# Fitting a minibinder to a lamprey fatty acid binding protein

A phenylalanine sat in a loop between helices of the target, flanked by a lysine and a proline, offering an aromatic ring for a binder to lean on. The target was fatty acid binding protein 10b, liver basic, from Petromyzontidae, or possibly one domain of it. All structures and outcomes here came from computation, and none from an experiment.

Target sequence: MAFNGKWKLISTDNYDEFMKICKFPDDVIAKGRDAVTETTIEQTGDKFVVKAVTNGKEVVNSFTLGQETSLTGTLGTSAKCIAVLEGGKLIYKVDKLTHTQEVKGDELIENVTAGNVTMIRKHKRVA

Starting binder: SLSLLEILAQFLFFFNIFDVILDDDVDDKAKSSLKRWMKERIKEYKEEFPDNEDVRKIIRAFRRYLN

Here is the predicted structure of the unmutated complex.
């Protein structure tokens, strides 16, 4: 299963523009830019367990493709989400938001869109 | 332009940086800046979304970290 593995974030395109539309101050933006993120993905059939660790802080989410679930994020917030797999692309749907993940060789490519800004996160397989 | 839900969905999926900054023992400047940002967002969200239950949950979460 292509998503399985440990993935290290290596680049983030449009990060500053994305953070600025969220009105974050510069020192928060700088802290996030320097953060080290590793993500472990375990897929078993239609079930996913995704653990993201940033500078030692982790968020873990479990979901089943096609089934509505409550994804937990930062600050203990949550949102209802349905994730589907289409043509090898994992697509998360939360209200009007679309977030996608796709494996291309040893890279995991994420597109995160807010307004007119798409932030592109690229990860490398490390295990 | 952006809905509050769209902004928060981005935070839910991709940024555990809040927990990193709030729990950082060393970088008090970034922690103070984030807390100031939260206070400003609470004021804005209460004015823009006074009767939205999802917004109330977000404000409660921010206040938990500000106390």
């Amino acid at each position: 299963m292509a998503f399985n593995g440990k993935w290290k974030l290596i680049s983030t395109d449009n990060y500053d523009e994305f953070m600025k539309i969220c009105k974050f101050p510069d020192d928060v933006i700088a802290k996030g830019r320097d953060a080290v993120t590793e993500t472990t993905i375990e897929q078993t059939g239609d079930k996913f367990v995704v653990k993201a660790v940033t500078n030692g802080k982790e968020v873990v989410n479990s979901f089943t493709l096609g089934q509505e679930t409550s994804l937990t994020g930062t600050l203990g917030t949550s949102a209802k989400c349905i994730a589907v797999l289409e043509g090898g692309k994992l697509i998360y749907k939360v209200d009007k938001l679309t977030h996608t993940q796709e494996v291309k060789g040893d890279e995991l490519i994420e597109n995160v869109t807010a307004g007119n800004v798409t932030m592109i996160r690229k990860h490398k397989r490390v295990a | 332009s952006l809905s509050l839900l769209e902004i928060l969905a981005q935070f839910l999926f991709f940024f555990n940086i809040f927990d990193v900054i709030l729990d950082d023992d060393v970088d008090d400047k970034a922690k103070s800046s984030l807390k100031r940002w939260m206070k400003e967002r609470i004021k804005e969200y209460k004015e823009e979304f006074p009767d939205n239950e999802d917004v109330r949950k977000i404000i409660r979460a921010f206040r938990r970290y500000l106390n």

The 67-residue binder had three helices, and the first supplied most of the interface. Each step changed the incumbent, the best design so far, and was judged against it.

## 1. E6D

E6D was expected to make little difference, so the starting design stayed. The binder's Glu6, in helix 1, had only grazed target Lys96 and Leu97. The shorter aspartate lay near the like charge of target Asp95, apparently at little cost.

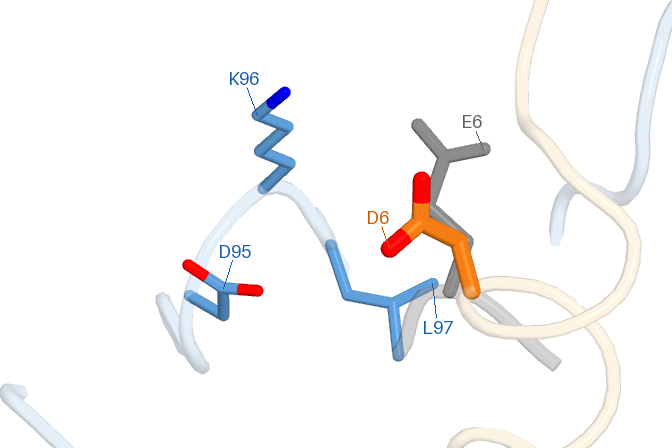
E6D beside target Asp95, Lys96 and Leu97, with the old side chain gray, the new one orange and target residues blue. Here and below, any dashes link polar atoms that lie close in one sampled model; only those that persist from model to model count as bonds in the text.

## 2. V20F

V20F was expected to help, and it became the incumbent. In helix 1, the binder's valine had rested against target Thr54, Asn55 and Lys57. Phenylalanine kept Thr54 and Asn55 and reached Lys31 and Ala35 on a target helix. The ring probably filled a space between strand and helix that valine could not span.

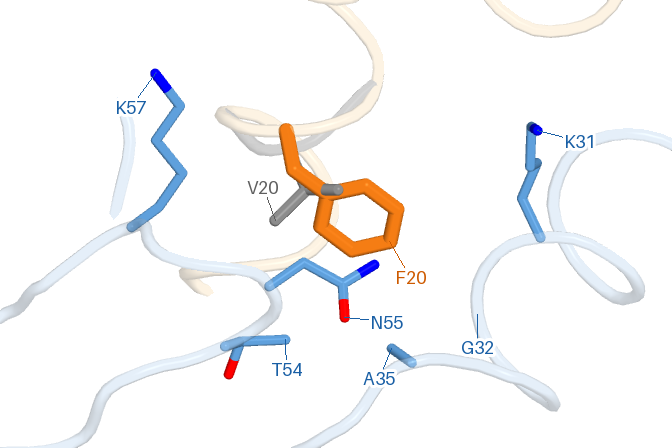
V20F among target Lys31, Gly32, Ala35, Thr54, Asn55 and Lys57.

## 3. L12V

The prediction for L12V was essentially neutral, and the change was set aside. The binder's Leu12, in helix 1, had touched target Leu71 and Val94. Valine met Thr74 and Thr77 instead, with a backbone hydrogen bond to Thr74, which looked like an even trade.

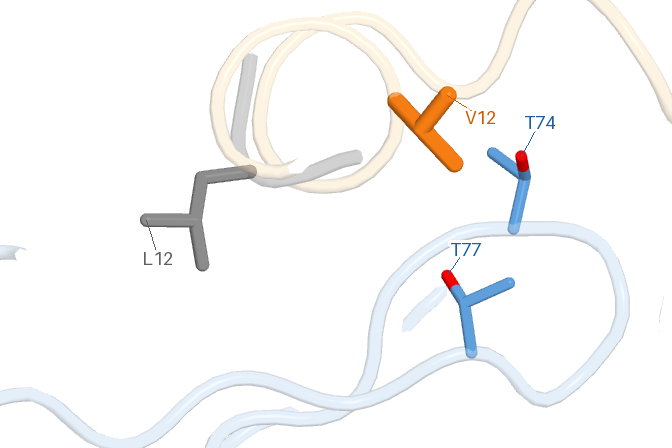
L12V near target Thr74 and Thr77, with the old binder laid onto the new pose.

## 4. L5A

L5A was expected neither to help nor to hurt, and the leucine stayed. Early in binder helix 1, it had lain against target Lys96 and Leu97, whereas alanine touched Asp95. New contacts elsewhere, including binder Ile58 against target Thr77, may have offset the lost bulk.

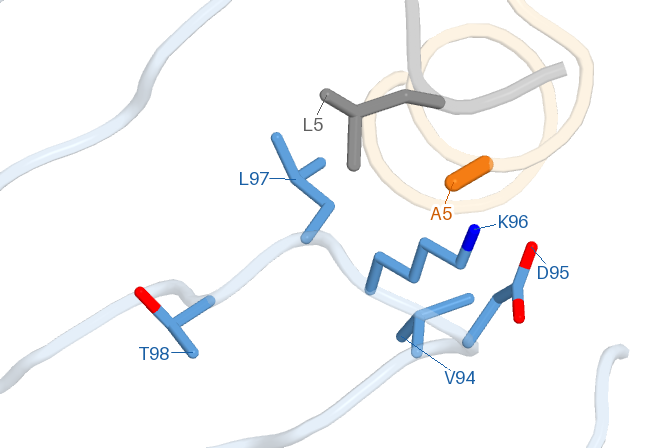
L5A beside target Val94, Asp95, Lys96, Leu97 and Thr98.

## 5. L34E

L34E was expected to hurt badly and was dropped. The binder's Leu34, in helix 2, had covered target Phe24 and Val28. With glutamate there, no reliable binding arrangement emerged, plausibly because a carboxylate is costly to strip of water and press against a greasy patch.

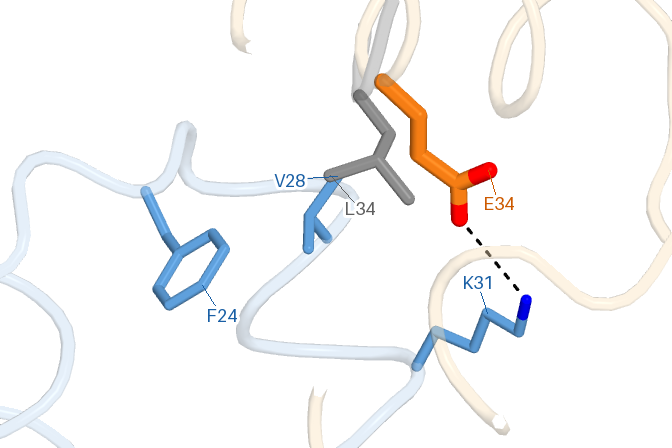
L34E with target Phe24, Val28 and Lys31.

## 6. L22Y

With L22Y, the change was expected to hurt, and the incumbent stood. The binder's Leu22, in helix 1, had merely brushed target Leu75, and tyrosine found no lasting partner. Elsewhere, the salt bridge from binder Asp27 to target Lys31 disappeared. The local contacts did not explain the setback.

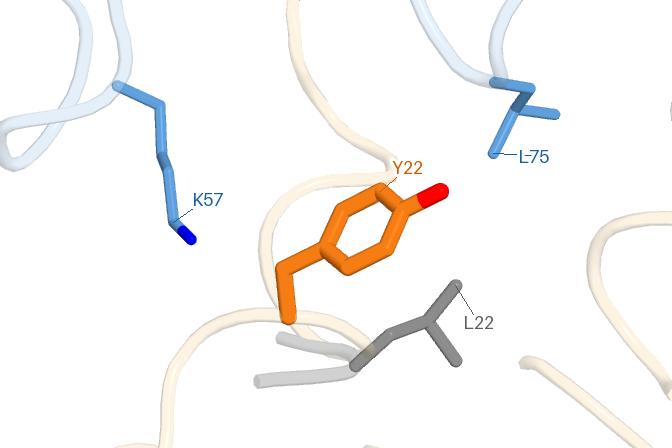
L22Y near target Lys57 and Leu75.

## 7. L34V

L34V was expected to hurt and was not kept. Valine in binder helix 2 still touched target Val28 but fell short of Phe24, and neighboring binder Ser33 lost its packing against target Pro25. Taken with the glutamate result, this suggested that the position needed leucine's reach as well as its nonpolar character.

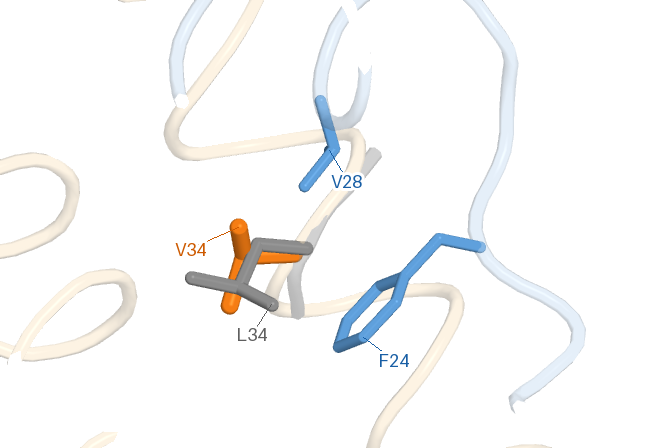
L34V facing target Phe24 and Val28.

## 8. F20D

F20D was discarded because it was expected to hurt. The binder's aspartate hydrogen-bonded to target Asn55 but gave up the ring's contacts with Lys31, Ala35 and Thr54. As with valine, a small side chain seemed to leave this space underfilled, and a polar bond did not compensate.

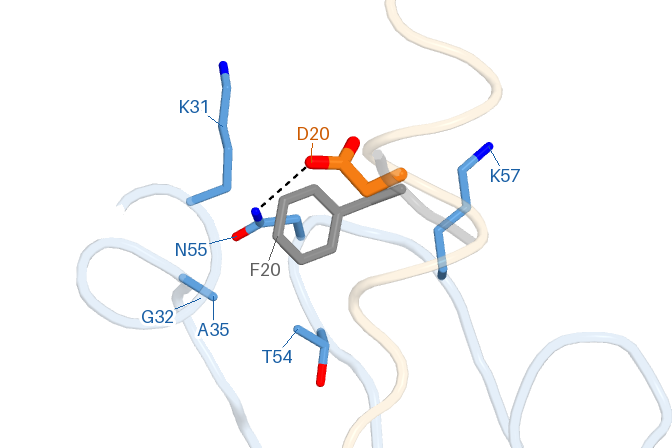
F20D among target Lys31, Gly32, Ala35, Thr54, Asn55 and Lys57.

## 9. L12F+F13V

Together, L12F+F13V were expected to help, and both joined V20F in the incumbent. The binder shifted on the target. Its position 12 left target Leu71 and Val94 for Leu97, His99 and Val112, largely taking over the spot held by the old Phe13. The new Val13 settled against target Phe18, Met19 and Phe24.

Along the same helix, binder Glu6 gained a salt bridge to target Lys23, and binder Gln10 a hydrogen bond to the backbone of target Cys22. Moving the ring by one residue may have seated helix 1 better, though neither change could be credited alone.

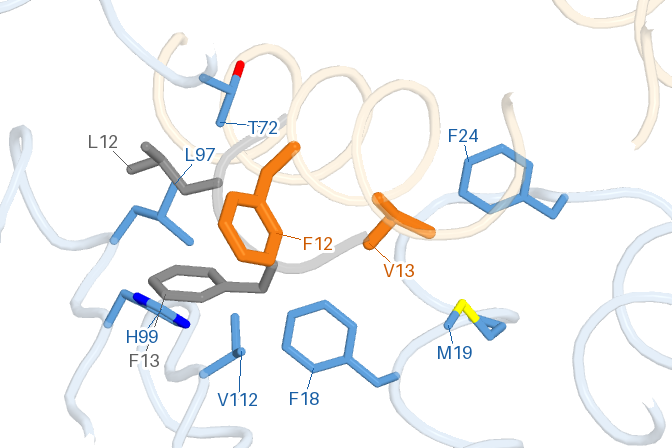
L12F+F13V with target Phe18, Met19, Phe24, Thr72, Leu97, His99 and Val112, the old binder laid onto the new pose.

## 10. Q10S+F11N

Q10S+F11N was expected to hurt severely, and neither change was retained. In binder helix 1, serine lost glutamine's hydrogen bond to target Cys22, while asparagine exchanged the ring's packing on target Thr72 for a hydrogen bond to Thr77. The binder moved, and its Glu6 parted from target Lys23. This step could not apportion the blame.

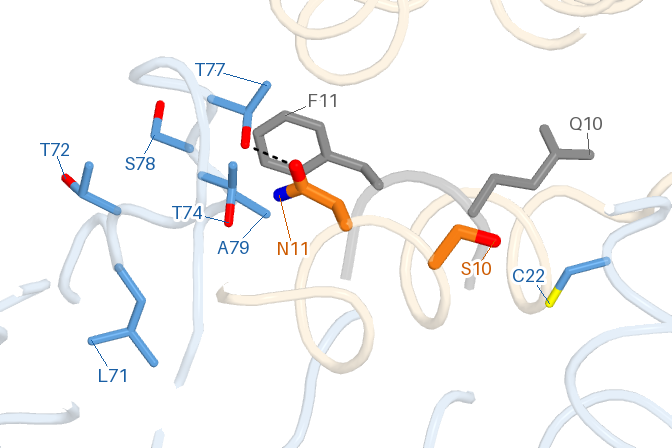
Q10S+F11N with target Cys22, Leu71, Thr72, Thr74, Thr77, Ser78 and Ala79.

## 11. F15V+V26I

No real gain or loss was expected from F15V+V26I, so the incumbent remained. Valine at position 15, in binder helix 1, kept target Thr72 but lost Val59. In the following loop, isoleucine lacked the old valine's steady contact with target Lys31. A salt bridge from binder Asp23 to target Lys57 may have balanced these losses.

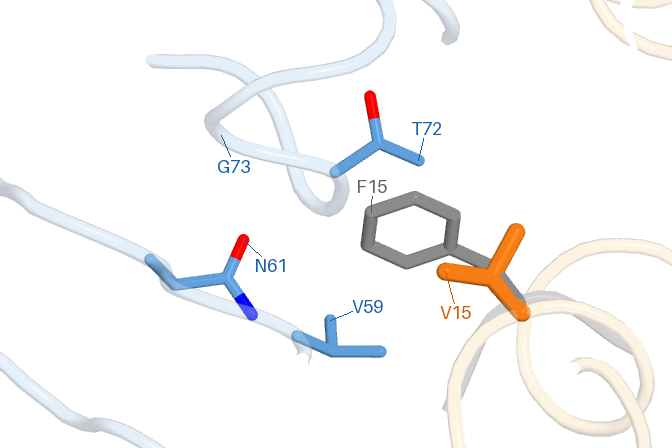
F15V near target Val59, Asn61, Thr72 and Gly73.

## 12. F12R+W37R

F12R+W37R was expected to hurt heavily and was rejected. The binder's Phe12 had nestled against target Leu97, His99 and Val112. Its Trp37, in helix 2, had covered target Phe24 and Pro25 and hydrogen-bonded to the backbone at Cys22 and Lys23. The variant could not be placed with confidence. Charged arginines probably suited these largely nonpolar surfaces poorly, but either change might have been responsible.

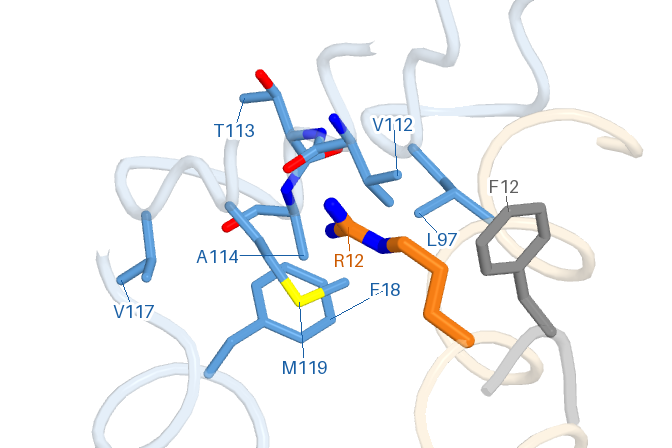
F12R near target Phe18, Leu97, Val112, Ala114 and Met119, with the variant laid onto the earlier design's pose.

## 13. A30V

A30V left the prediction about level and was not adopted. In binder helix 2, valine pressed against target Asp27, Val28 and Lys31, which alanine had only skimmed. However, the binder's own Asp27 lost its salt bridge to target Lys31, perhaps cancelling the benefit.

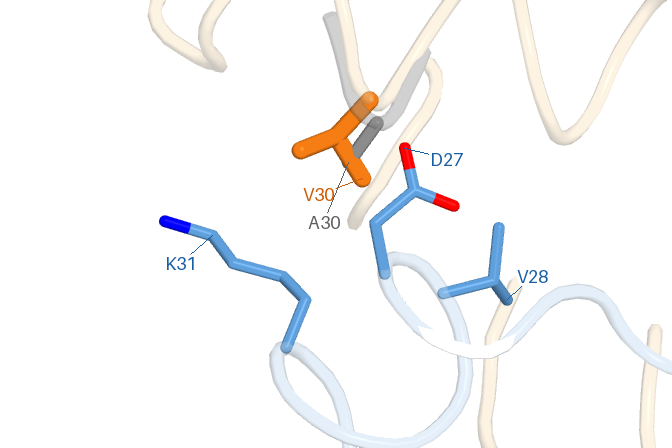
A30V against target Asp27, Val28 and Lys31.

## 14. D54E

Little effect was expected from D54E, and the aspartate stayed. In binder helix 3 it had hardly reached target Thr77, while the longer glutamate hydrogen-bonded to the backbone of target Ala79. Such a peripheral bond may be worth little when water can serve both partners.

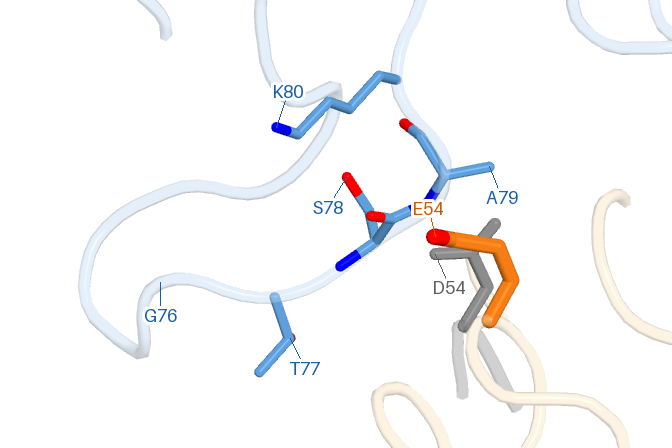
D54E beside target Gly76, Thr77, Ser78, Ala79 and Lys80.

## 15. N16D

N16D was expected to hurt a great deal and went no further. The binder's Asn16, midway along helix 1, had hydrogen-bonded to target Asn61. Aspartate bonded to target Thr54 instead, and the binder shifted, losing contacts with target Lys23, Val94 and Ala114. Despite its similar shape, aspartate carries a charge and lacks the amide's hydrogen donor, and either difference could have unsettled the helix.

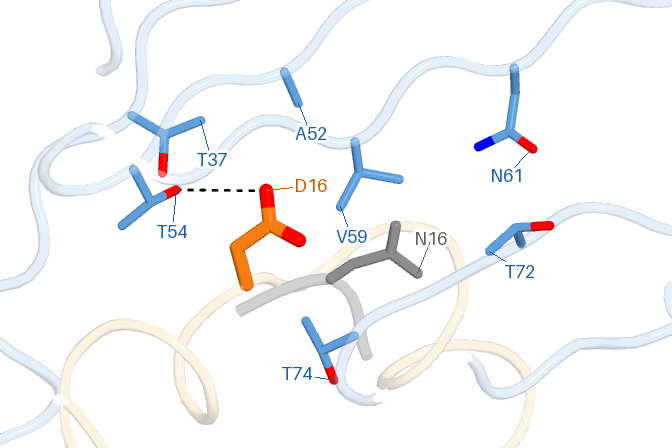
N16D among target Thr37, Ala52, Thr54, Val59, Asn61, Thr72 and Thr74.

## 16. Q10S

Q10S alone was expected to hurt sharply, so the glutamine was kept. The binder's serine, probably too short to reach target Cys22, made no consistent contact. The binder shifted, separating its Glu6 from target Lys23 and its Phe12 from target His99. Glutamine's bond to the target backbone seemed to help hold helix 1 in position.

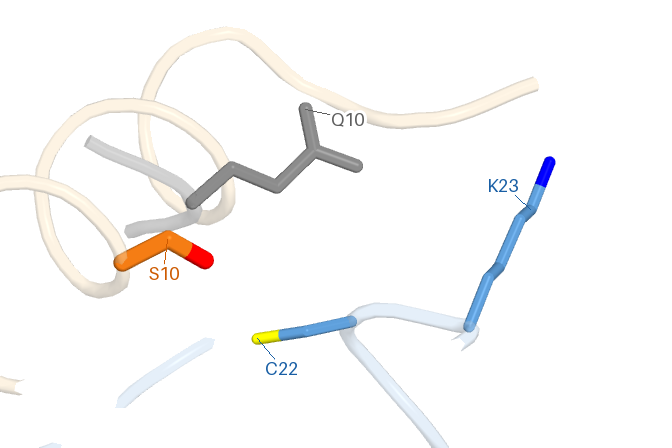
Q10S beside target Cys22 and Lys23.

## 17. V13F+D19A

The pair V13F+D19A was expected to hurt and was left behind. In binder helix 1, phenylalanine kept valine's partners and added target Val112 and Met119, but binder Phe12 lost Val112. Alanine gave up aspartate's salt bridge to target Lys57, although binder Asp23 formed one. Crowding between the rings, the missing charge, or both could have been the cause.

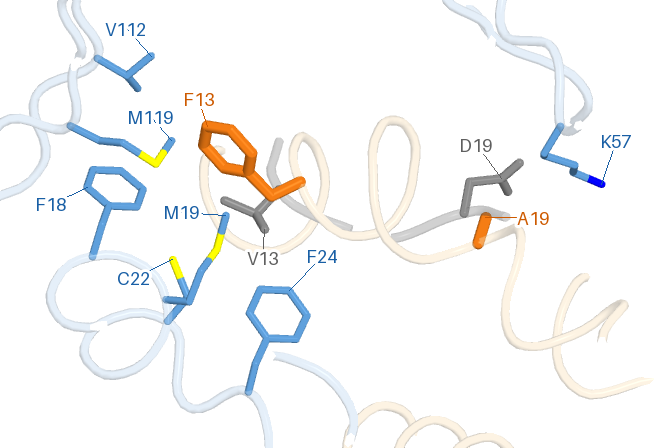
V13F+D19A with target Phe18, Met19, Cys22, Phe24, Lys57, Val112 and Met119.

## 18. F11N

By itself, F11N was expected to hurt greatly, and the incumbent held. The binder's ring had rested on target Thr72, but asparagine found no stable partner. The binder shifted again, and its Phe12 left target His99 and Val112. The ring may have braced helix 1. Each half of Q10S+F11N was thus enough for a large predicted loss.

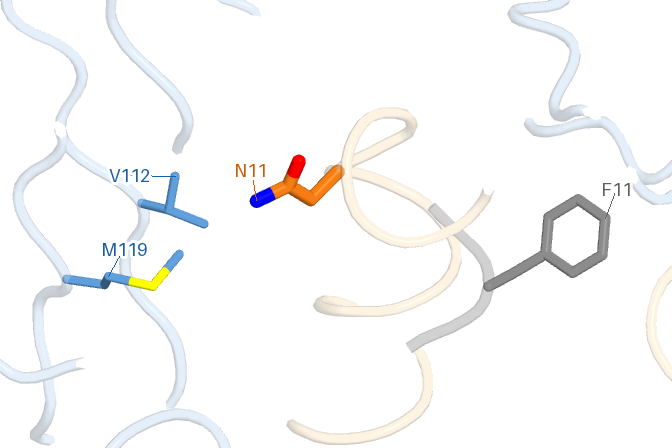
F11N with target Val112 and Met119, the old binder laid onto the new pose.

## What this target wants

The best design came from step 9 and carried L12F+F13V+V20F. It was predicted to be far better than the start, with a confidently modelled interface.

Final binder: SLSLLEILAQFFVFFNIFDFILDDDVDDKAKSSLKRWMKERIKEYKEEFPDNEDVRKIIRAFRRYLN

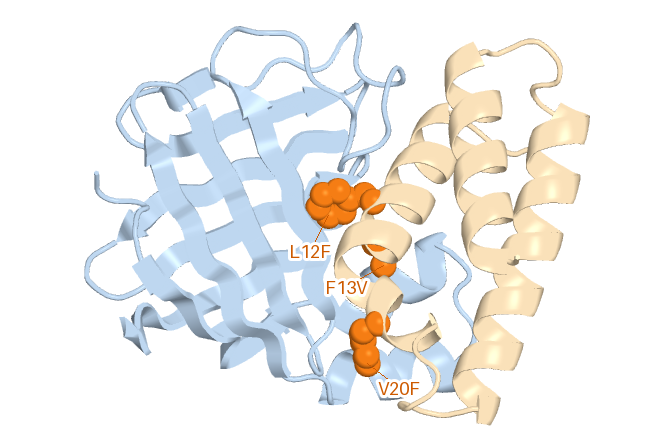
The final complex, with the target pale blue, the binder pale orange and side chains that differ from the start as orange spheres.

The predictions favored nonpolar side chains of well-matched size. On the binder, that meant a ring at position 20 between target Lys31 and Thr54, a ring at 11 against target Thr72, and leucine at 34 over target Phe24 and Val28. They also favored binder Phe12 against target Leu97, His99 and Val112, paired with the smaller Val13. Binder Trp37 covered target Phe24 and Pro25, though it was never changed alone.

Among polar residues, the predictions favored neutral amides: binder Gln10 reaching the backbone of target Cys22, and binder Asn16 meeting target Asn61. They argued against acids at binder positions 16, 20 and 34, shorter replacements at 10, 11 and 34, tyrosine at 22, and arginines at 12 and 37 together. Added contacts at the margins, at binder positions 30 and 54, brought no predicted gain.